# Reading an antibody interface on phage tail assembly chaperone G

This site on phage tail assembly chaperone G, from Bacillaceae, asks a binder to grip strands and a connecting loop rich in lysine and glutamate. These flexible, charged side chains are comfortable in water, and any partner that covers them must repay the cost of displacing it.

Target sequence: MNNMKVTLEINKKEKQFIAPSIKARAFRRALELNAKLDFENLTVDDLDTLTGFVCEVYGNQFTVDDLYDGLPAAEFLPTLTDTMTAIVSGVGGAEGNEGNDQGK

Starting antibody Fv: VH: QITLKESGPTLVKPTQTLTLTCTVSGFSLTEYGVHWIRQPPGKALEWLGVILRYGKTDYNAAFMSRLTITKDNSKNQVVLTMNNMDPVDTATYYCARTDLDIQAFAYWGQGTLVTVSS VL: DIQMTQSPSSLSASVGDRVTITCKASQDINNELAWYQQKPGKAPKLLIYDASSRYTGVPDRFSGSGYGTDFTFTISSLQPEDIATYFCQQYYDANYTFGQGTKLEIK

Co-folded model of the target and the binder:
């Protein structure tokens, strides 16, 4: 529902992890990264930065290597960006703060 | 409601290929892997293999030379193919799923008995 | 492969009795062990996961304990509907293995 979760392949198993409560420091860093990174032209260093941040958001229940190795290439970037969007939108995301339930 | 149901032949001759289909409902094969497990009459359960949500497979080493697991996400079907059947392969065959946060098998099909006899 | 050895292989007890079944792993599996109930002609039903956690809807008379190699499953007060075979299973290793089962009967 409002809990972020990710499922990774680790040691030939699918393991699900649930992020702990998001604290203000994580929200602040998500805003900072969202402002600094060009998600249409990410570099390897940008990916490493995002991946490290996602690991921290999940309380380091898994490593950066677990995240890189545990997802198919096609699902990797969407997983990172969905995490970013959930953090920013869950507290007051810029792109939909007013009228966010429209269309219904 | 989450369901899994095995279907296929109940009698197979030695050397023939067994094909079983697991039809799932109440969840997506794009979100959960599905396992095959069998139980010879009066004996312990044996894990055969899995097809994970993104399509990767893993097999029990004792059977891997004869096993193939495939799926069709749009048909909600997972297919077990087991070559070169032998009378010792007589068993009830189950498909099963975990809850992902619980790594044990919470959901099982009813099972189908496959008899291999010459 | 990790071998799972259950004891006893069969057990007869009266309604109301405390029943204990053990499962021994051939190597350390931490707490990554489940217990299942299987009635004749039916699929297994998950009772206990992570050695000691009851799955949703499982009555509190069923419990488990242990860590490492030695695990115990307990029914605190046996009921008539508890007639079944009980299995342990390790999921520490991706090549999952099951105990041979304990057949429980009511006398």
């Amino acid at each position: 529902m409002n809990n972020m979760k990710v499922t990774l392949e680790i040691n030939k198993k699918e393991k699900q992890f649930i992020a702990p409560s998001i604290k203000a420091r994580a929200f602040r860093r998500a805003l900072e990264l969202n402002a600094k990174l060009d998600f249409e032209n990410l570099t390897v260093d940008d990916l490493d930065t995002l991946t490290g941040f996602v690991c921290e958001v999940y309380g380091n229940q898994f490593t950066v290597d677990d995240l890189y190795d545990g997802l198919p290439a096609a699902e990797f970037l969407p997983t990172l960006t969905d995490t970013m969007t959930a953090i920013v939108s869950g507290v007051g995301g810029a792109e939909g703060n007013e009228g966010n339930d429209q269309g219904k | 409601q989450i369901t899994l149901k095995e279907s296929g032949p109940t009698l197979v001759k030695p050397t023939q290929t067994l094909t079983l289909t697991c039809t799932v409902s109440g969840f997506s094969l794009t979100e959960y892997g599905v396992h095959w497990i069998r139980q010879p009459p009066g004996k312990a359960l044996e894990w055969l293999g899995v097809i994970l949500r993104y399509g990767k497979t893993d097999y029990n080493a004792a059977f891997m030379s004869r096993l193939t697991i495939t799926k069709d996400n749009s048909k909600n079907q997972v297919v077990l193919t087991m070559n070169n059947m032998d009378p010792v392969d007589t068993a009830t065959y189950y498909c099963a799923r975990t809850d992902l946060d619980i790594q044990a098998f919470a959901y099982w099909g009813q099972g189908t008995l496959v008899t291999v006899s010459s | 492969d990790i071998q799972m050895t259950q004891s006893p292989s069969s057990l007869s007890a009266s309604v109301g009795d405390r029943v204990t079944i053990t499962c021994k792993a051939s190597q350390d599996i931490n707490n990554e062990l489940a217990w299942y109930q299987q009635k004749p002609g039916k699929a297994p039903k998950l009772l206990i996961y992570d050695a000691s956690s009851r799955y949703t809807g499982v009555p509190d008379r069923f419990s488990g304990s242990g860590y490492g190699t030695d695990f115990t499953f307990t029914i605190s007060s046996l009921q008539p509907e508890d007639i079944a075979t009980y299995f342990c299973q390790q999921y520490y290793d991706a090549n999952y293995t099951f105990g041979q089962g304990t057949k429980l009967e009511i006398k």

Binder residues carry H: or L: for the heavy or light chain, and target residues have no prefix. Numbering is sequential along each chain and follows no antibody scheme. All structures and outcomes here are computed rather than measured, so real binding may differ. Each variant is compared with the parent sequence, meaning the best design up to that point.

## 1. H:E31K

If H:E31K were made, predicted binding would probably be unchanged. Neither glutamate nor lysine at this CDR-H1 position holds a steady contact with the target, which may explain why reversing the charge matters so little. The parent sequence keeps H:Glu31.

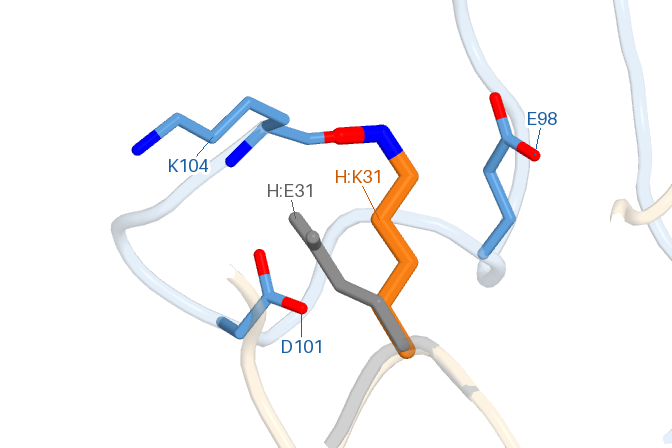
H:E31K near target Glu98, Asp101 and Lys104, with the old binder laid onto the new pose, the old side chain gray, the new one orange and target residues blue. The close-ups each come from a single predicted structure, whose polar contacts are dashed; the text counts only contacts that most of the models share.

## 2. H:Y32H

H:Y32H likely leaves modelled complex formation unaffected. H:Tyr32, in CDR-H1, only grazes Glu14, and the smaller histidine ring does the same. Neither ring appears to contribute much, and the tyrosine stays.

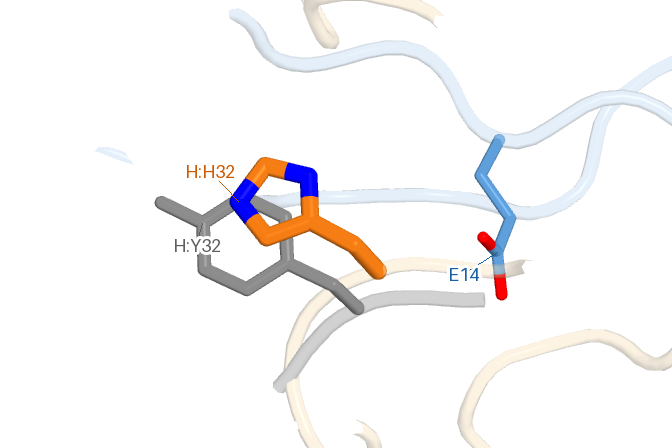
H:Y32H beside target Glu14.

## 3. H:D58Y

H:D58Y seems to enhance predicted affinity greatly. In CDR-H2, H:Asp58 lies against Lys12 and forms a salt bridge with it. Tyrosine gives up that charge pair but rests against both Lys12 and Glu9, and hydrogen-bonds to Glu9. Meanwhile H:Lys56 loses its own salt bridge to Glu9.

Exposed salt bridges often earn little, because water solvates the separate charges well. A ring that covers the carbon stems of two charged side chains, while offering a hydroxyl to one, plausibly earns more. The swap joins the parent sequence.

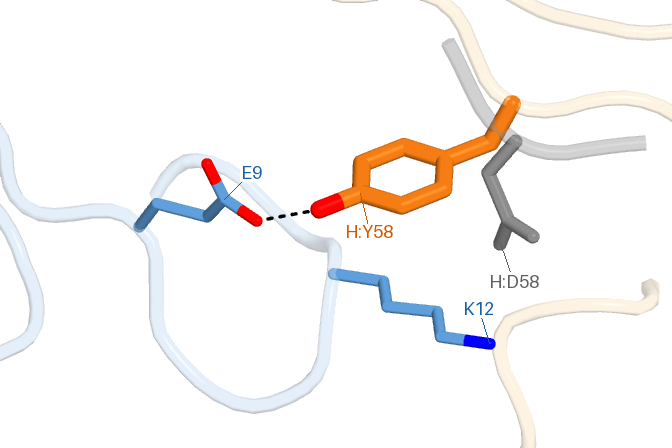
H:D58Y with target Glu9 and Lys12.

## 4. H:Y54H

With H:Y54H, binding would be expected to stay about the same. H:Tyr54 in CDR-H2 leans on Pro72 and the helical Glu75. Histidine keeps the proline contact, lets go of Glu75 and hydrogen-bonds to Glu9, while H:Arg53 switches its salt bridge from Glu14 to Glu75. These exchanges appear to cancel, and the swap is not kept.

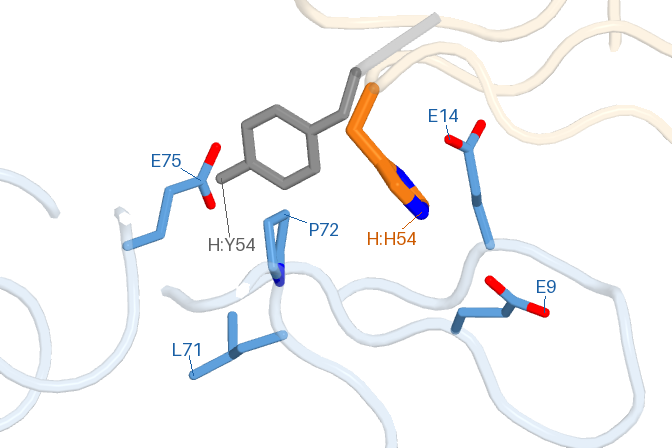
H:Y54H among target Glu9, Glu14, Leu71, Pro72 and Glu75.

## 5. H:R53P

H:R53P is predicted to disfavor complex formation. H:Arg53 in CDR-H2 sits against Thr7 and Glu14, hydrogen-bonds to the Thr7 backbone, and holds Glu14 through both its own backbone and a salt bridge. Proline, with no backbone NH and no charge, retains only the packing.

Nearby, H:Leu52 loses contact with Glu14, and the hydrogen bonds from H:Gln103 to Glu14 and from L:Tyr92 to Lys13 disappear. H:Glu31 gains a salt bridge to Lys5, and H:Tyr54 reaches Leu71 and the Thr7 backbone, but these apparently cannot replace the lost polar network. Arginine stays.

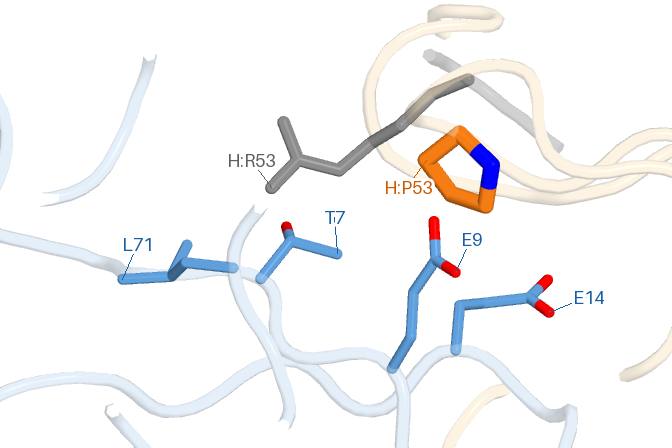
H:R53P with target Thr7, Glu9, Glu14 and Leu71.

## 6. H:D101I

H:D101I seems to enhance computed affinity. H:Asp101 in CDR-H3 has no lasting partner on the target, whereas isoleucine settles against the strand residues Gln16 and Ile18. Its neighbor H:Leu100 gains a backbone-to-backbone hydrogen bond with Gln16, and L:Ala94 picks up contact with Lys13. A neutral side chain that reaches the strand probably helps seat the loop along it. This swap is carried forward.

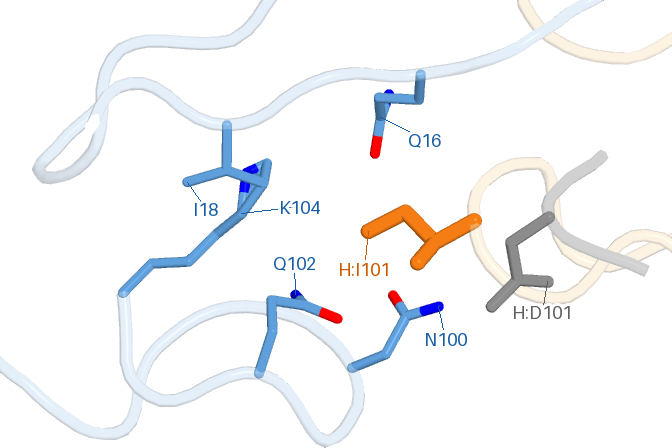
H:D101I with target Gln16, Ile18, Asn100, Gln102 and Lys104.

## 7. L:D93W

If L:D93W were made, predicted binding would be severely compromised. L:Asp93 in CDR-L3 merely brushes Lys13. Tryptophan lies against Asn11 instead, and L:Ala94 loses its contact with Lys13. The bulky ring may disturb the loop, or the negative charge may be useful near the target's lysines, but the contact changes alone do not explain so large a drop. Aspartate is retained.

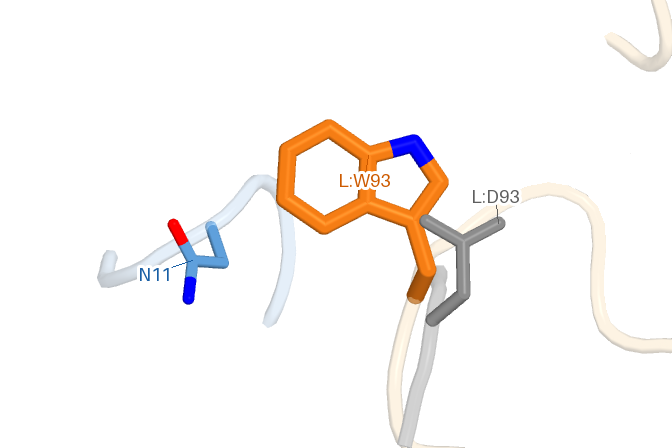
L:D93W beside target Asn11.

## 8. L:A94K

L:A94K likely disfavors formation of the modelled complex. L:Ala94 in CDR-L3 touches both Lys12 and Lys13, while lysine touches only Lys12. Placing a positive charge beside two target lysines is a plausible cause, and the parent sequence keeps alanine.

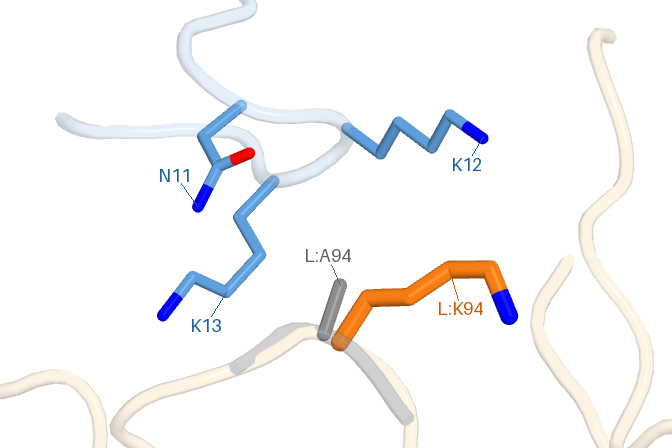
L:A94K with target Asn11, Lys12 and Lys13.

## 9. H:G33K

H:G33K seems to diminish predicted affinity sharply. H:Gly33 in CDR-H1 hydrogen-bonds to Glu14 through its backbone. The lysine variant cannot be placed reliably on the target, so its contacts are unknown. The close backbone approach may leave no room for a long side chain, even one whose charge complements glutamate. Glycine stays.

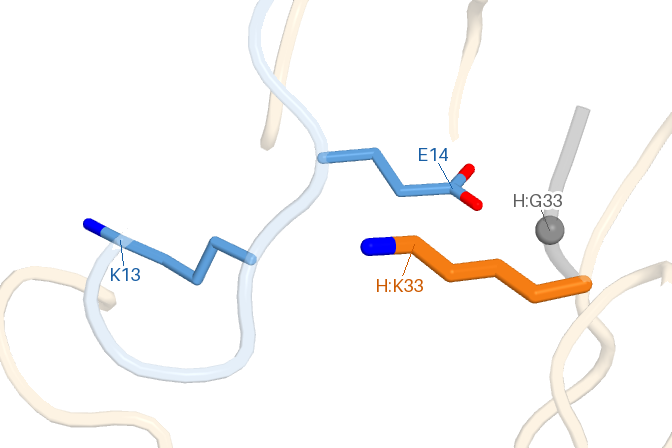
H:G33K with target Lys13 and Glu14.

## 10. H:I101Q

If H:I101Q were made, binding would be expected to hold steady. Glutamine covers Gln16 and Ile18 as isoleucine does, and adds a hydrogen bond to Gln16 that may only repay the cost of desolvating its amide. This CDR-H3 position therefore seems to value reach and neutrality more than strict hydrophobicity. Isoleucine remains in the parent sequence.

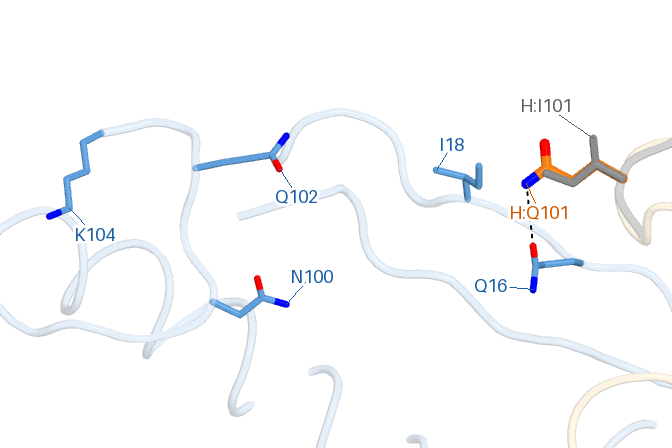
H:I101Q with target Gln16, Ile18, Asn100, Gln102 and Lys104.

## 11. L:Y91T

L:Y91T is predicted to favor complex formation. Both residues hydrogen-bond to Lys13 through the CDR-L3 backbone, so the ring is not needed for that bond. The only other change is the loss of the salt bridge between L:Glu32 and Lys13, which leaves the gain unexplained by contacts. A smaller, branched side chain may suit the loop's shape better. The swap enters the parent sequence.

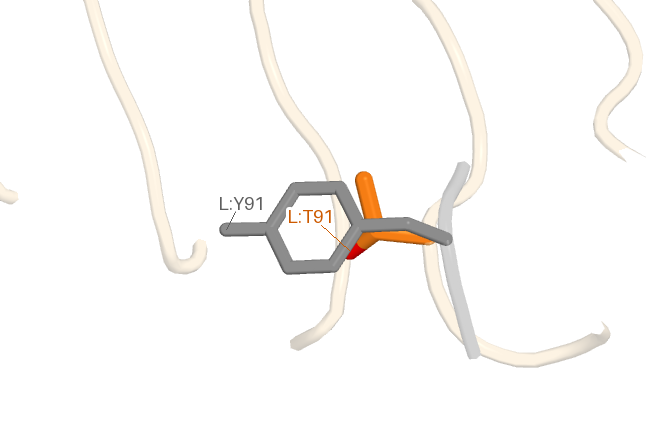
L:Y91T, with no target residue near enough to be drawn.

## 12. H:L52R

H:L52R seems to diminish modelled affinity greatly. H:Leu52 in CDR-H2 rests on Glu9 and Glu14. Arginine keeps the Glu14 contact, leaves Glu9 and hydrogen-bonds to the Lys12 backbone. Salt bridges form from H:Lys56 to Glu9 and from L:Glu32 to Lys13, and H:Arg53 trades its bridge with Glu75 for one with Glu14.

However, both H:Gly33 and H:Arg53 lose their backbone hydrogen bonds to Glu14. That grip appears to be worth more than the added charge pairs, so leucine stays.

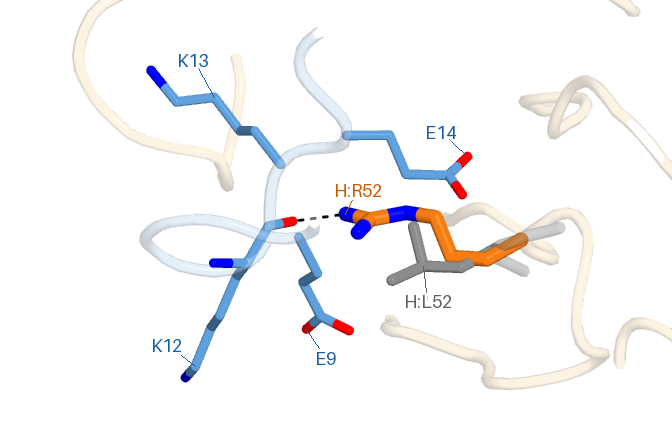
H:L52R among target Glu9, Lys12, Lys13 and Glu14.

## 13. L:Y92Q

With L:Y92Q, computed binding would probably be much the same. Glutamine preserves the backbone hydrogen bond that tyrosine makes from CDR-L3 to Lys13, suggesting that the side chain is secondary here. H:Arg53 stops packing against Thr7 at no evident cost. The swap is not adopted.

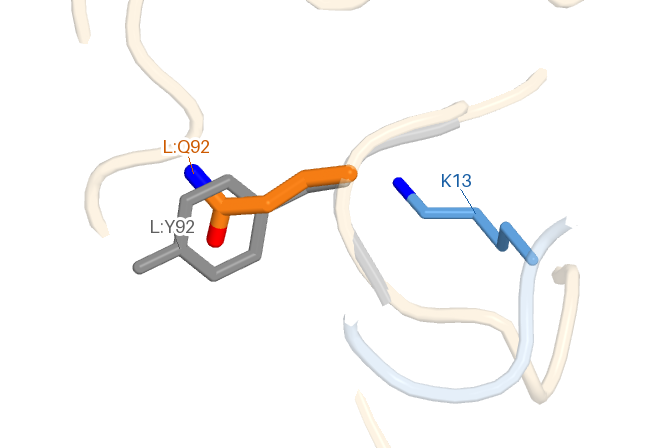
L:Y92Q beside target Lys13.

## 14. H:L52F

H:L52F likely leaves predicted complex formation unaffected. Phenylalanine keeps leucine's contacts with Glu9 and Glu14 and extends to Lys12 and Lys13. H:Arg53 gains a salt bridge to Glu14, while L:Tyr96 loses contact with Lys13.

Unlike arginine, this larger nonpolar residue spares the backbone bonds to Glu14, which suggests that arginine's problem is its charge or shape more than its bulk. The parent sequence keeps leucine.

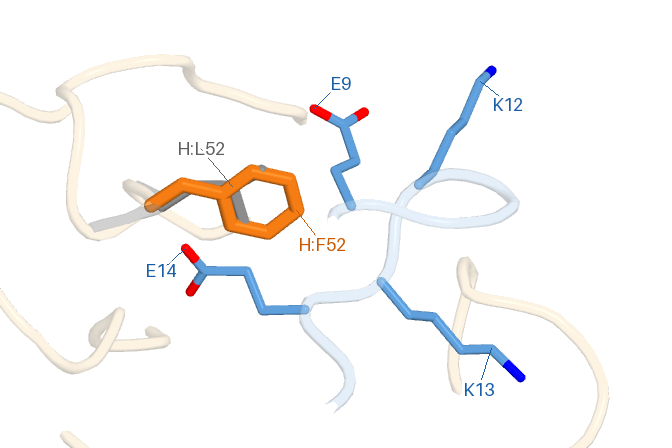
H:L52F among target Glu9, Lys12, Lys13 and Glu14.

## 15. L:A94W

L:A94W seems to leave computed affinity intact. Tryptophan touches both Lys12 and Lys13, as alanine does, although H:Arg53 loses its packing against Thr7. This CDR-L3 position evidently has room, which supports charge as the reason lysine fares worse here. Alanine is retained.

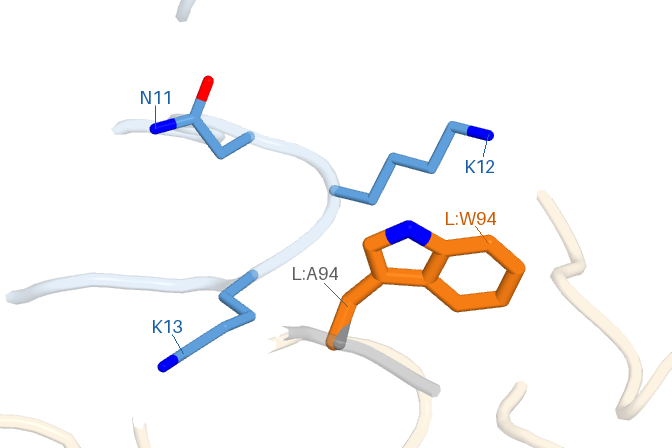
L:A94W with target Asn11, Lys12 and Lys13.

## The resulting design

The best design is H:D58Y + H:D101I + L:Y91T. It is predicted to bind far better than the starting Fv, and its interface is modelled with confidence.

Final sequence: VH: QITLKESGPTLVKPTQTLTLTCTVSGFSLTEYGVHWIRQPPGKALEWLGVILRYGKTYYNAAFMSRLTITKDNSKNQVVLTMNNMDPVDTATYYCARTDLIIQAFAYWGQGTLVTVSS VL: DIQMTQSPSSLSASVGDRVTITCKASQDINNELAWYQQKPGKAPKLLIYDASSRYTGVPDRFSGSGYGTDFTFTISSLQPEDIATYFCQQTYDANYTFGQGTKLEIK

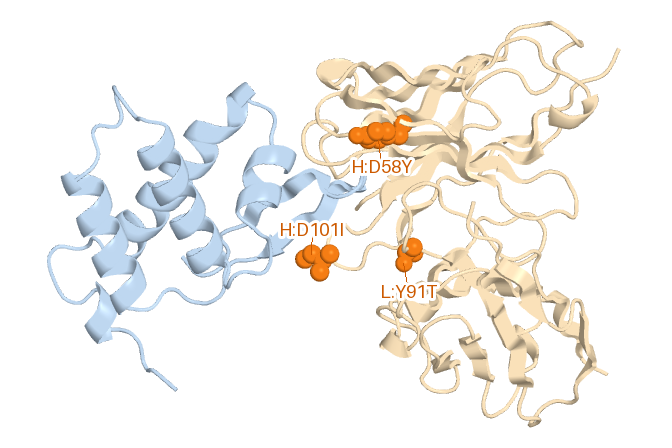
The whole final complex, with the target pale blue, the binder pale orange and the side chains of H:D58Y + H:D101I + L:Y91T as orange spheres.

## What this target wants from a binder

The predictions favor a binder that holds the target's charged residues with its backbone. H:Gly33 and H:Arg53 do this for Glu14, and L:Thr91 and L:Tyr92 for Lys13. The target's own backbone is engaged by H:Arg53 at Thr7, H:Gln103 at Glu14 and H:Leu100 at Gln16. Glycine at H:33 and arginine at H:53 are worth preserving, and threonine is preferred to tyrosine at L:91.

Around that core, the predictions favor neutral side chains that lie along the target's surface: tyrosine at H:58 over Glu9 and Lys12, leucine or phenylalanine at H:52, isoleucine or glutamine at H:101, and alanine or tryptophan at L:94. Positions H:31, H:32, H:54 and L:92 each tolerate the one alternative tried.

They argue against lysine at H:33 or L:94, arginine at H:52, proline at H:53 and tryptophan at L:93. On this charged surface, extra salt bridges are a poor guide to predicted affinity, especially when they come at the expense of the backbone hydrogen bonds to Glu14.